A binder for this site on the putative methionine–tRNA ligase from Nitrososphaerota faces a mixed chemical problem. Methionines and branched hydrocarbon side chains lie among positively charged lysines, while another stretch offers acidic residues and glycine backbone. Covering greasy surface is generally favorable, but polar groups that lose their water need new partners.

Target sequence: MSESASEQFITFEEFSKVHLKIGKVIHAESMQGMKKVFKATIDLGSEQRELAVGGALHYKPEEFVGRMVVVCTNLEPKKIGSIISRGMLLAADGPEGKPVFLTITEDAPLGATIH

Starting nanobody (VHH): EVQLVESGGGLVQPGGSLTLSCAASGSTSRIVRMAWYRQAPGKKRELVAGIDNGGSTYYMDSVKGRFTISRDNAKNSVYLQMNSLRAEDTAVYYCAAIVRDPDPFFGRDNYWGQGTLVTVSS

Computed backbone of the complex, before any changes:
Amino acid sequence: MSESASEQFITFEEFSKVHLKIGKVIHAESMQGMKKVFKATIDLGSEQRELAVGGALHYKPEEFVGRMVVVCTNLEPKKIGSIISRGMLLAADGPEGKPVFLTITEDAPLGATIH
Amino acid sequence: EVQLVESGGGLVQPGGSLTLSCAASGSTSRIVRMAWYRQAPGKKRELVAGIDNGGSTYYMDSVKGRFTISRDNAKNSVYLQMNSLRAEDTAVYYCAAIVRDPDPFFGRDNYWGQGTLVTVSS
């Protein structure tokens, strides 16, 4: 696979390096001094993590409690405001820059692997 | 920061045509999508057409086949060709740009132009 007119392809092995899991938001709140992000606690079944979520300009944090979310779990941790964010929620780009966060239409176990 | 300057609005008869232009300046390398919105008196602002970096376009149903959005990357500009104009197309048209933050955790910013008035009247 050497080239295409508009994109380069990746192998399945390259894709598999990104670890994606189903989680549930069990708590979410604003972070003082942070206009663009809020913090959320994600239940992944075997553990819980805090993440920074890039949606504070468009959402109130409490809207997320109970939501099933898609989490990249092997992103390098990064200090964001008052927390160390240990992953990232996946989102699509919506109108006016609104992140539209991915979810599932049927239940899956917490921590379920996404492929 | 991104600044947007619209031009091309005016008065036109039903069935006529106009071309709106929007020139972007500033941190234009981080623009991921540009779009035209419109707002008629007493109505909510609505998305009319959009174009992303890959050239994929969106149109609201009522303008499909009449309006065409296009982009000139060298000039950091987008255009809205409006044909077969109708009275209901009368509105202030706004250019908007969605810009990625250099830090991916902070999401997107949205920037607006000042708007340009299009009046379709006989």
């Amino acid at each position: 696979m050497s080239e295409s007119a508009s994109e380069q392809f990746i192998t399945f092995e390259e894709f598999s390096k990104v670890h994606l899991k189903i989680g549930k938001v069990i708590h979410a709140e604003s972070m003082q001094g942070m206009k663009k992000v809020f913090k959320a606690t994600i239940d992944l079944g075997s553990e819980q993590r805090e993440l920074a979520v890039g949606g504070a300009l468009h959402y109130k944090p409490e809207e997320f409690v109970g939501r099933m979310v898609v989490v990249c779990t092997n992103l390098e941790p990064k200090k964001i405001g008052s927390i160390i964010s240990r992953g990232m929620l996946l989102a699509a780009d919506g109108p006016e820059g609104k992140p539209v966060f991915l979810t599932i239409t049927e239940d899956a176990p917490l921590g379920a692997t996404i492929h | 920061e991104v600044q947007l300057v619209e031009s091309g609005g005016g008065l036109v008869q039903p069935g006529g045509s106009l071309t709106l232009s929007c020139a972007a300046s500033g941190s234009t390398s981080r623009i991921v999508r540009m779009a035209w919105y419109r707002q008629a008196p007493g109505k909510k602002r609505e998305l009319v057409a959009g174009i992303d970096n890959g050239g994929s376009t969106y149109y609201m149903d009522s303008v499909k086949g009449r309006f065409t959005i296009s982009r000139d990357n060298a000039k950091n500009s987008v255009y809205l060709q409006m044909n077969s104009l109708r009275a209901e197309d009368t509105a202030v048209y706004y250019c908007a740009a969605i810009v990625r933050d250099p830090d991916p955790f902070f999401g997107r910013d949205n920037y607006w132009g000042q708007g340009t008035l299009v009046t379709v009247s006989s």

All structures and binding changes here come from computer prediction, not laboratory measurement. Each mutant is compared with the parent sequence, meaning the best design so far. Changes are always in the binder, and numbering runs sequentially along each chain instead of following an antibody scheme.

What does F106M do in the binder's CDR3 loop?

Prediction: The change is tolerated, and the parent sequence stays. F106 lies against target M34, K36 and V37, and methionine keeps M34 and V37. A flexible hydrophobic chain seems an adequate substitute for the ring.

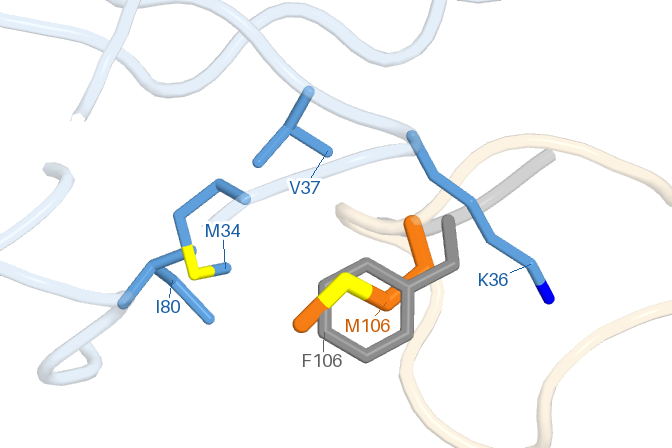
F106M beside target M34, K36, V37 and I80, with the old side chain gray, the new one orange and target residues blue. Throughout, dashed lines are the polar contacts of just the one model drawn; the text goes by what most predictions agree on, which may be fewer bonds.

How does I98Y, early in CDR3, fare?

Prediction: It ranks worse and is dropped. Isoleucine rests on target G97, whereas the tyrosine mutant cannot be placed with confidence. The larger ring may not fit so near the target backbone.

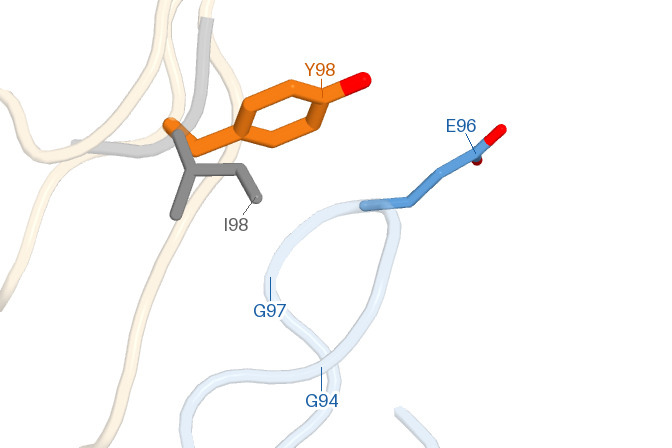
I98Y with target G94, E96 and G97.

What follows from N110F, near the other end of CDR3?

Prediction: The ranking holds about level, so N110 stays. Asparagine touches target E96, and phenylalanine reaches G97 as well, but the added contact brings no evident benefit.

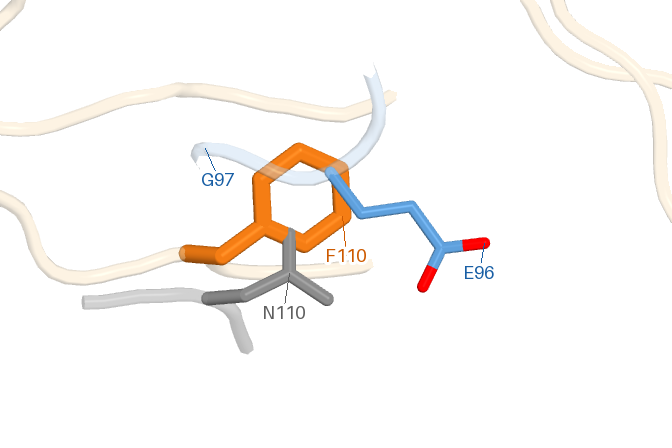
N110F with target E96 and G97.

What happens when F105W enlarges a ring in the middle of CDR3?

Prediction: Predicted affinity rises, and this mutant becomes the parent sequence. Phenylalanine sits among target L75, K78, I80 and M88. Tryptophan keeps these neighbors, adds A52 and S85, and hydrogen-bonds to S85 and the G87 backbone. The pocket appears to suit a ring that also carries a polar group.

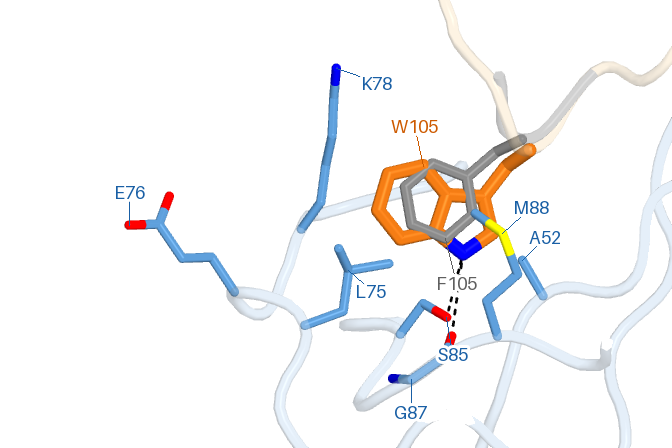
F105W among target A52, L75, E76, K78, S85, G87 and M88.

How do the CDR3 changes D103W, F106E and D109I act together?

Prediction: The mutant scores far below the parent sequence and is discarded. In the parent, D103 and D109 form salt bridges with target K78 and K36 respectively, and F106 covers target M34, K36 and V37. No reliable binding arrangement emerges afterward. Removing both bridges and putting a charge on a greasy patch could each contribute, but their effects cannot be separated.

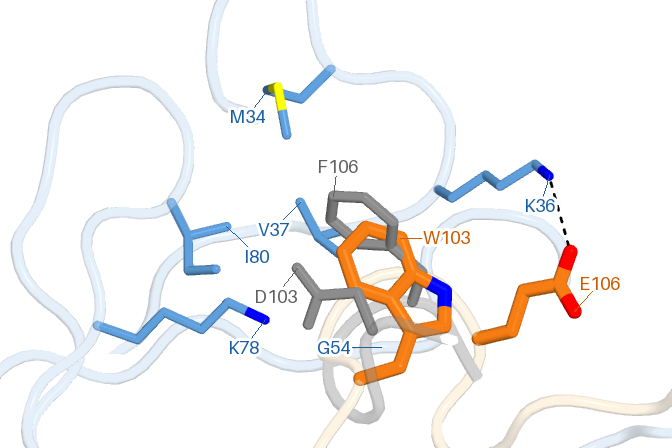
F106E and D103W with target M34, K36, V37, G54, K78 and I80.

Does the hydroxyl added by F106Y matter?

Prediction: Expected binding is about the same, and F106 is retained. Tyrosine preserves the contacts with target M34, K36 and V37 and extends to I80. Like methionine, it probably supplies enough nonpolar surface for this patch.

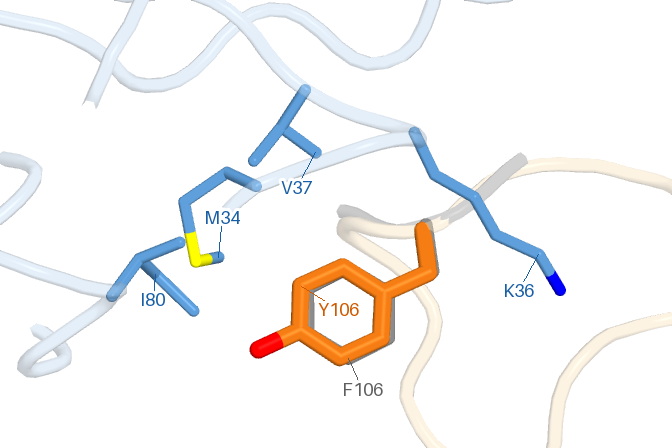
F106Y with target M34, K36, V37 and I80.

What is the effect of R108Y in CDR3?

Prediction: The change is predicted to be damaging and is left behind. Arginine lies against target D93 and forms a salt bridge with it, while the mutant's position on the target is uncertain. A neutral ring presumably cannot replace that charge pairing.

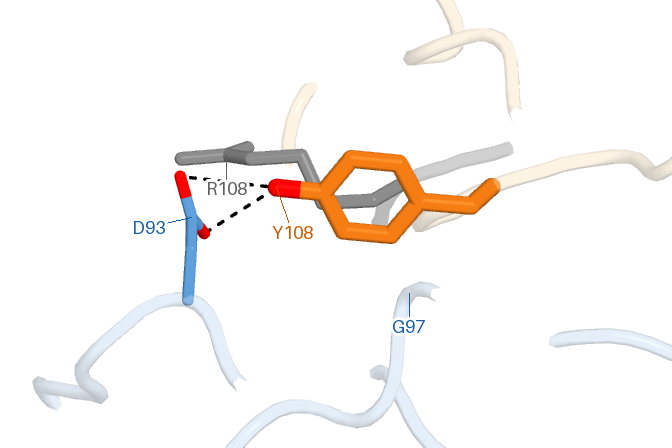
R108Y with target D93 and G97.

Where does P104I, also in CDR3, rank?

Prediction: It scores below the parent sequence, so proline stays. P104 only grazes target M88, yet with isoleucine the complex is no longer modelled confidently. Contacts do not explain this; proline's rigidity may help shape the loop.

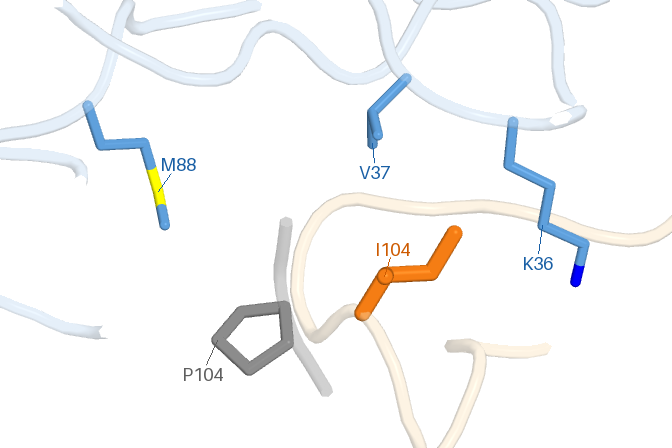
P104I laid onto the parent's pose, with target K36, V37 and M88.

What does N110I do?

Prediction: It is tolerated, though not adopted. Isoleucine meets target E96 just as asparagine does. Together with the phenylalanine result, this suggests that the contact demands no particular side chain.

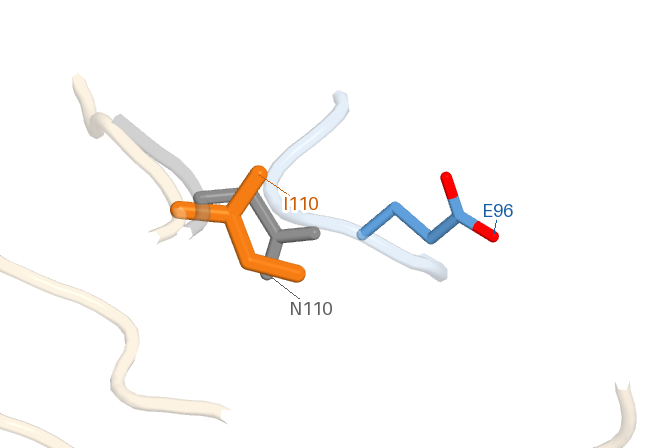
N110I beside target E96.

What comes of combining I98L, D103G and R108F in CDR3?

Prediction: Predicted affinity falls sharply, and the parent sequence stands. The original residues contact target G97, K78 and D93 respectively, but the mutant has no dependable placement. Losing the salt bridges to K78 and D93 is a plausible cause, although no single change can be blamed.

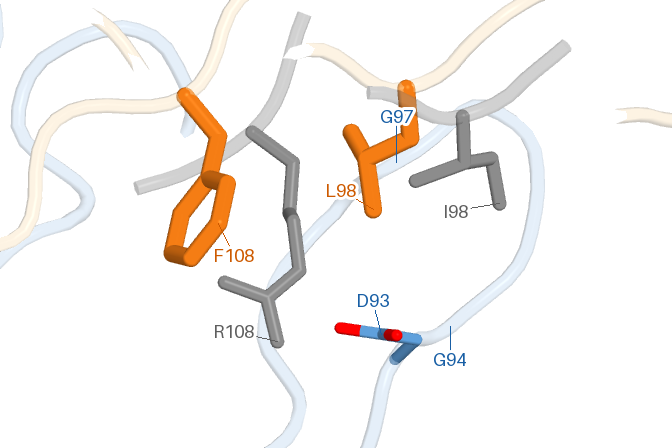
R108F and I98L with target D93, G94 and G97.

What comes of combining I98L, D101G and W105H in the same loop?

Prediction: This mutant is predicted to bind better, and all three changes enter the parent sequence. Residue 98 shifts its contact from target G97 to D93, and glycine at 101 gives up a salt bridge to target K36. Histidine at 105 covers less of the pocket than tryptophan, but keeps target I80 and the hydrogen bonds to S85 and the G87 backbone, adding a backbone-to-backbone bond with G54.

Elsewhere, binder R33 gains hydrogen bonds to the backbone of target D93 and G94, and binder D103 settles against target K78. The loops may be seating better as a whole, so the credit belongs to the combination.

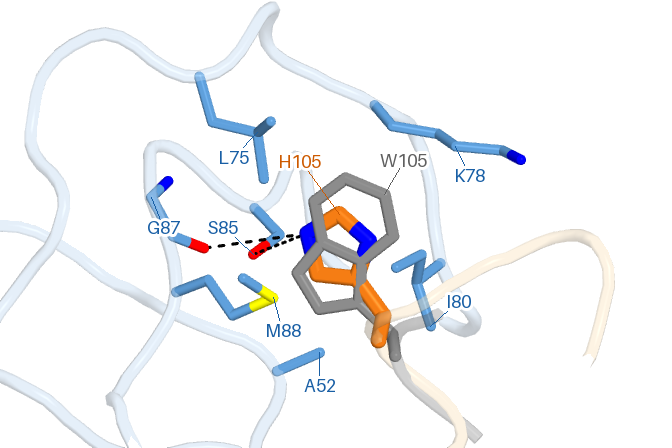
W105H among target A52, L75, K78, I80, S85, G87 and M88.

How does the pocket respond to H105T?

Prediction: The mutant ranks about even, and histidine stays. Threonine keeps target I80 and the backbone bond to G54 and touches A52, but loses the bonds to S85 and G87. Neither those bonds nor a ring appears essential in this background.

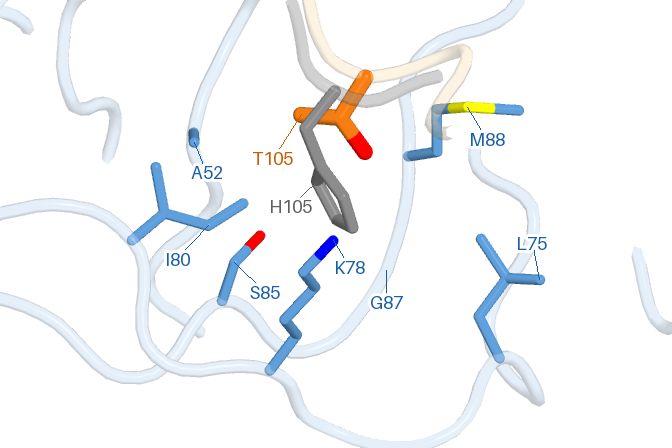
H105T among target A52, L75, K78, I80, S85, G87 and M88.

What if D103E lengthens an acidic CDR3 side chain by one carbon?

Prediction: The change is predicted to be advantageous and is carried forward. Glutamate maintains the packing and salt bridge with target K78 and also reaches I80. Binder H105 gains target M88 but loses its bond to G87, while binder F106 loses a contact with target I80. The extra methylene may let the acid cover nonpolar surface while keeping its charge paired.

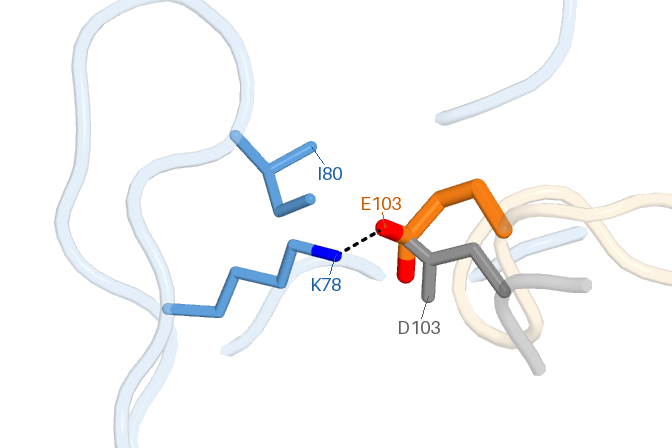
D103E with target K78 and I80.

What does R33D, a charge reversal in CDR1, bring?

Prediction: It ranks far worse, and arginine is kept. R33 donates hydrogen bonds to the backbone of target D93 and G94, whereas the mutant finds no convincing fit. Aspartate cannot donate those bonds and is probably repelled by this acidic stretch.

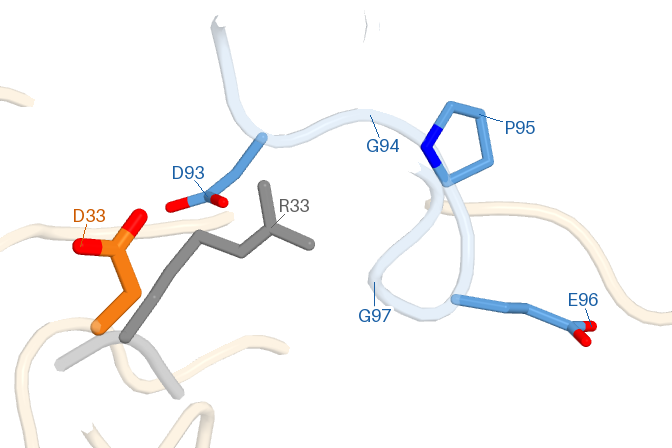
R33D with target D93, G94, P95, E96 and G97.

How does G101D, a return to the starting residue, compare?

Prediction: It scores above the parent sequence and replaces it. Glycine has no lasting contact with the target, while aspartate restores the salt bridge to K36. The earlier combination containing D101G may therefore have improved despite that change.

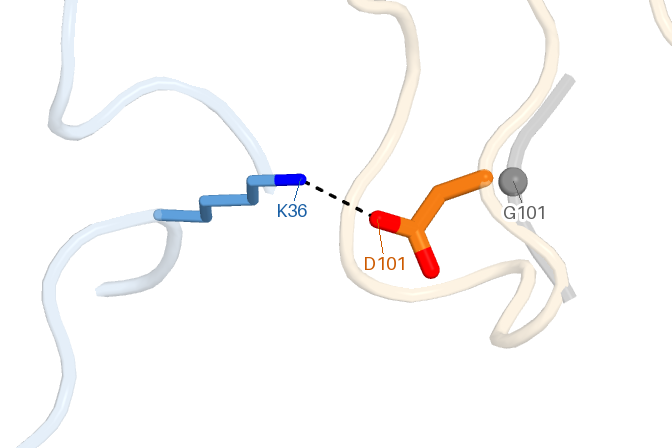
G101D beside target K36.

What results from G55H in CDR2 together with H105L and N110R in CDR3?

Prediction: The mutant is predicted to bind far worse and is set aside. Position 55 makes no consistent target contact before or after. Leucine at 105 keeps target I80 and M88 and adds A52, but loses the S85 hydrogen bond. Arginine at 110 still touches target E96 and now bonds to its backbone.

The binder also shifts: its R33 loses the bond to target D93, and its framework Y37 loses both packing and a backbone hydrogen bond with target E96. These losses may outweigh the local gains, though the change responsible is not isolated.

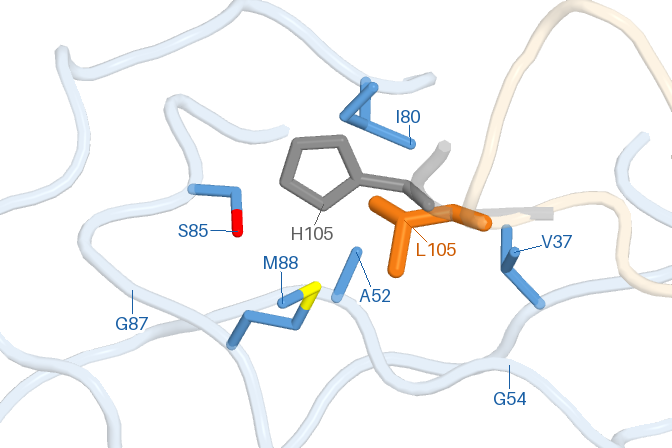
H105L among target V37, A52, G54, I80, S85, G87 and M88.

The best design of the series carries I98L, D103E and F105H relative to the start. It ranks far better than the starting nanobody, and its interface is predicted with confidence.

Final sequence: EVQLVESGGGLVQPGGSLTLSCAASGSTSRIVRMAWYRQAPGKKRELVAGIDNGGSTYYMDSVKGRFTISRDNAKNSVYLQMNSLRAEDTAVYYCAALVRDPEPHFGRDNYWGQGTLVTVSS

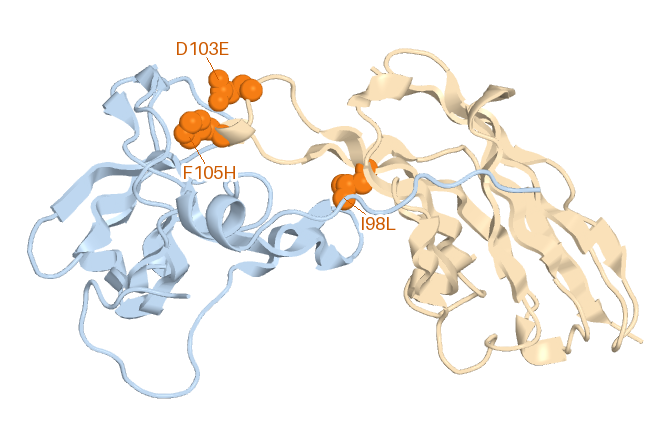
The final complex, with the target pale blue, the binder pale orange and side chains that differ from the start as orange spheres.

The predictions favor a binder that matches charge on both parts of this site. Acids at binder 101 and 109 pair with target K36, and at 103 glutamate is preferred over aspartate against target K78 and I80. Arginines at binder 33 and 108 serve the acidic stretch, the first bonding to the backbone of target D93 and G94, the second pairing with the D93 side chain. Binder L98 rests on target D93 and G97, while binder Y37, N110 and W112 gather around target E96.

At binder 105, the favored design has a histidine that combines packing with hydrogen bonding, although threonine ranks similarly where tried. Position 106 suits a sizable, largely nonpolar side chain such as phenylalanine, tyrosine or methionine, and 110 accepts asparagine, isoleucine or phenylalanine. The predictions argue against tyrosine at 98, isoleucine in place of P104, an acid at 33, an aromatic ring in place of R108, and combinations that strip several salt bridges or pull binder R33 and Y37 away from the target backbone.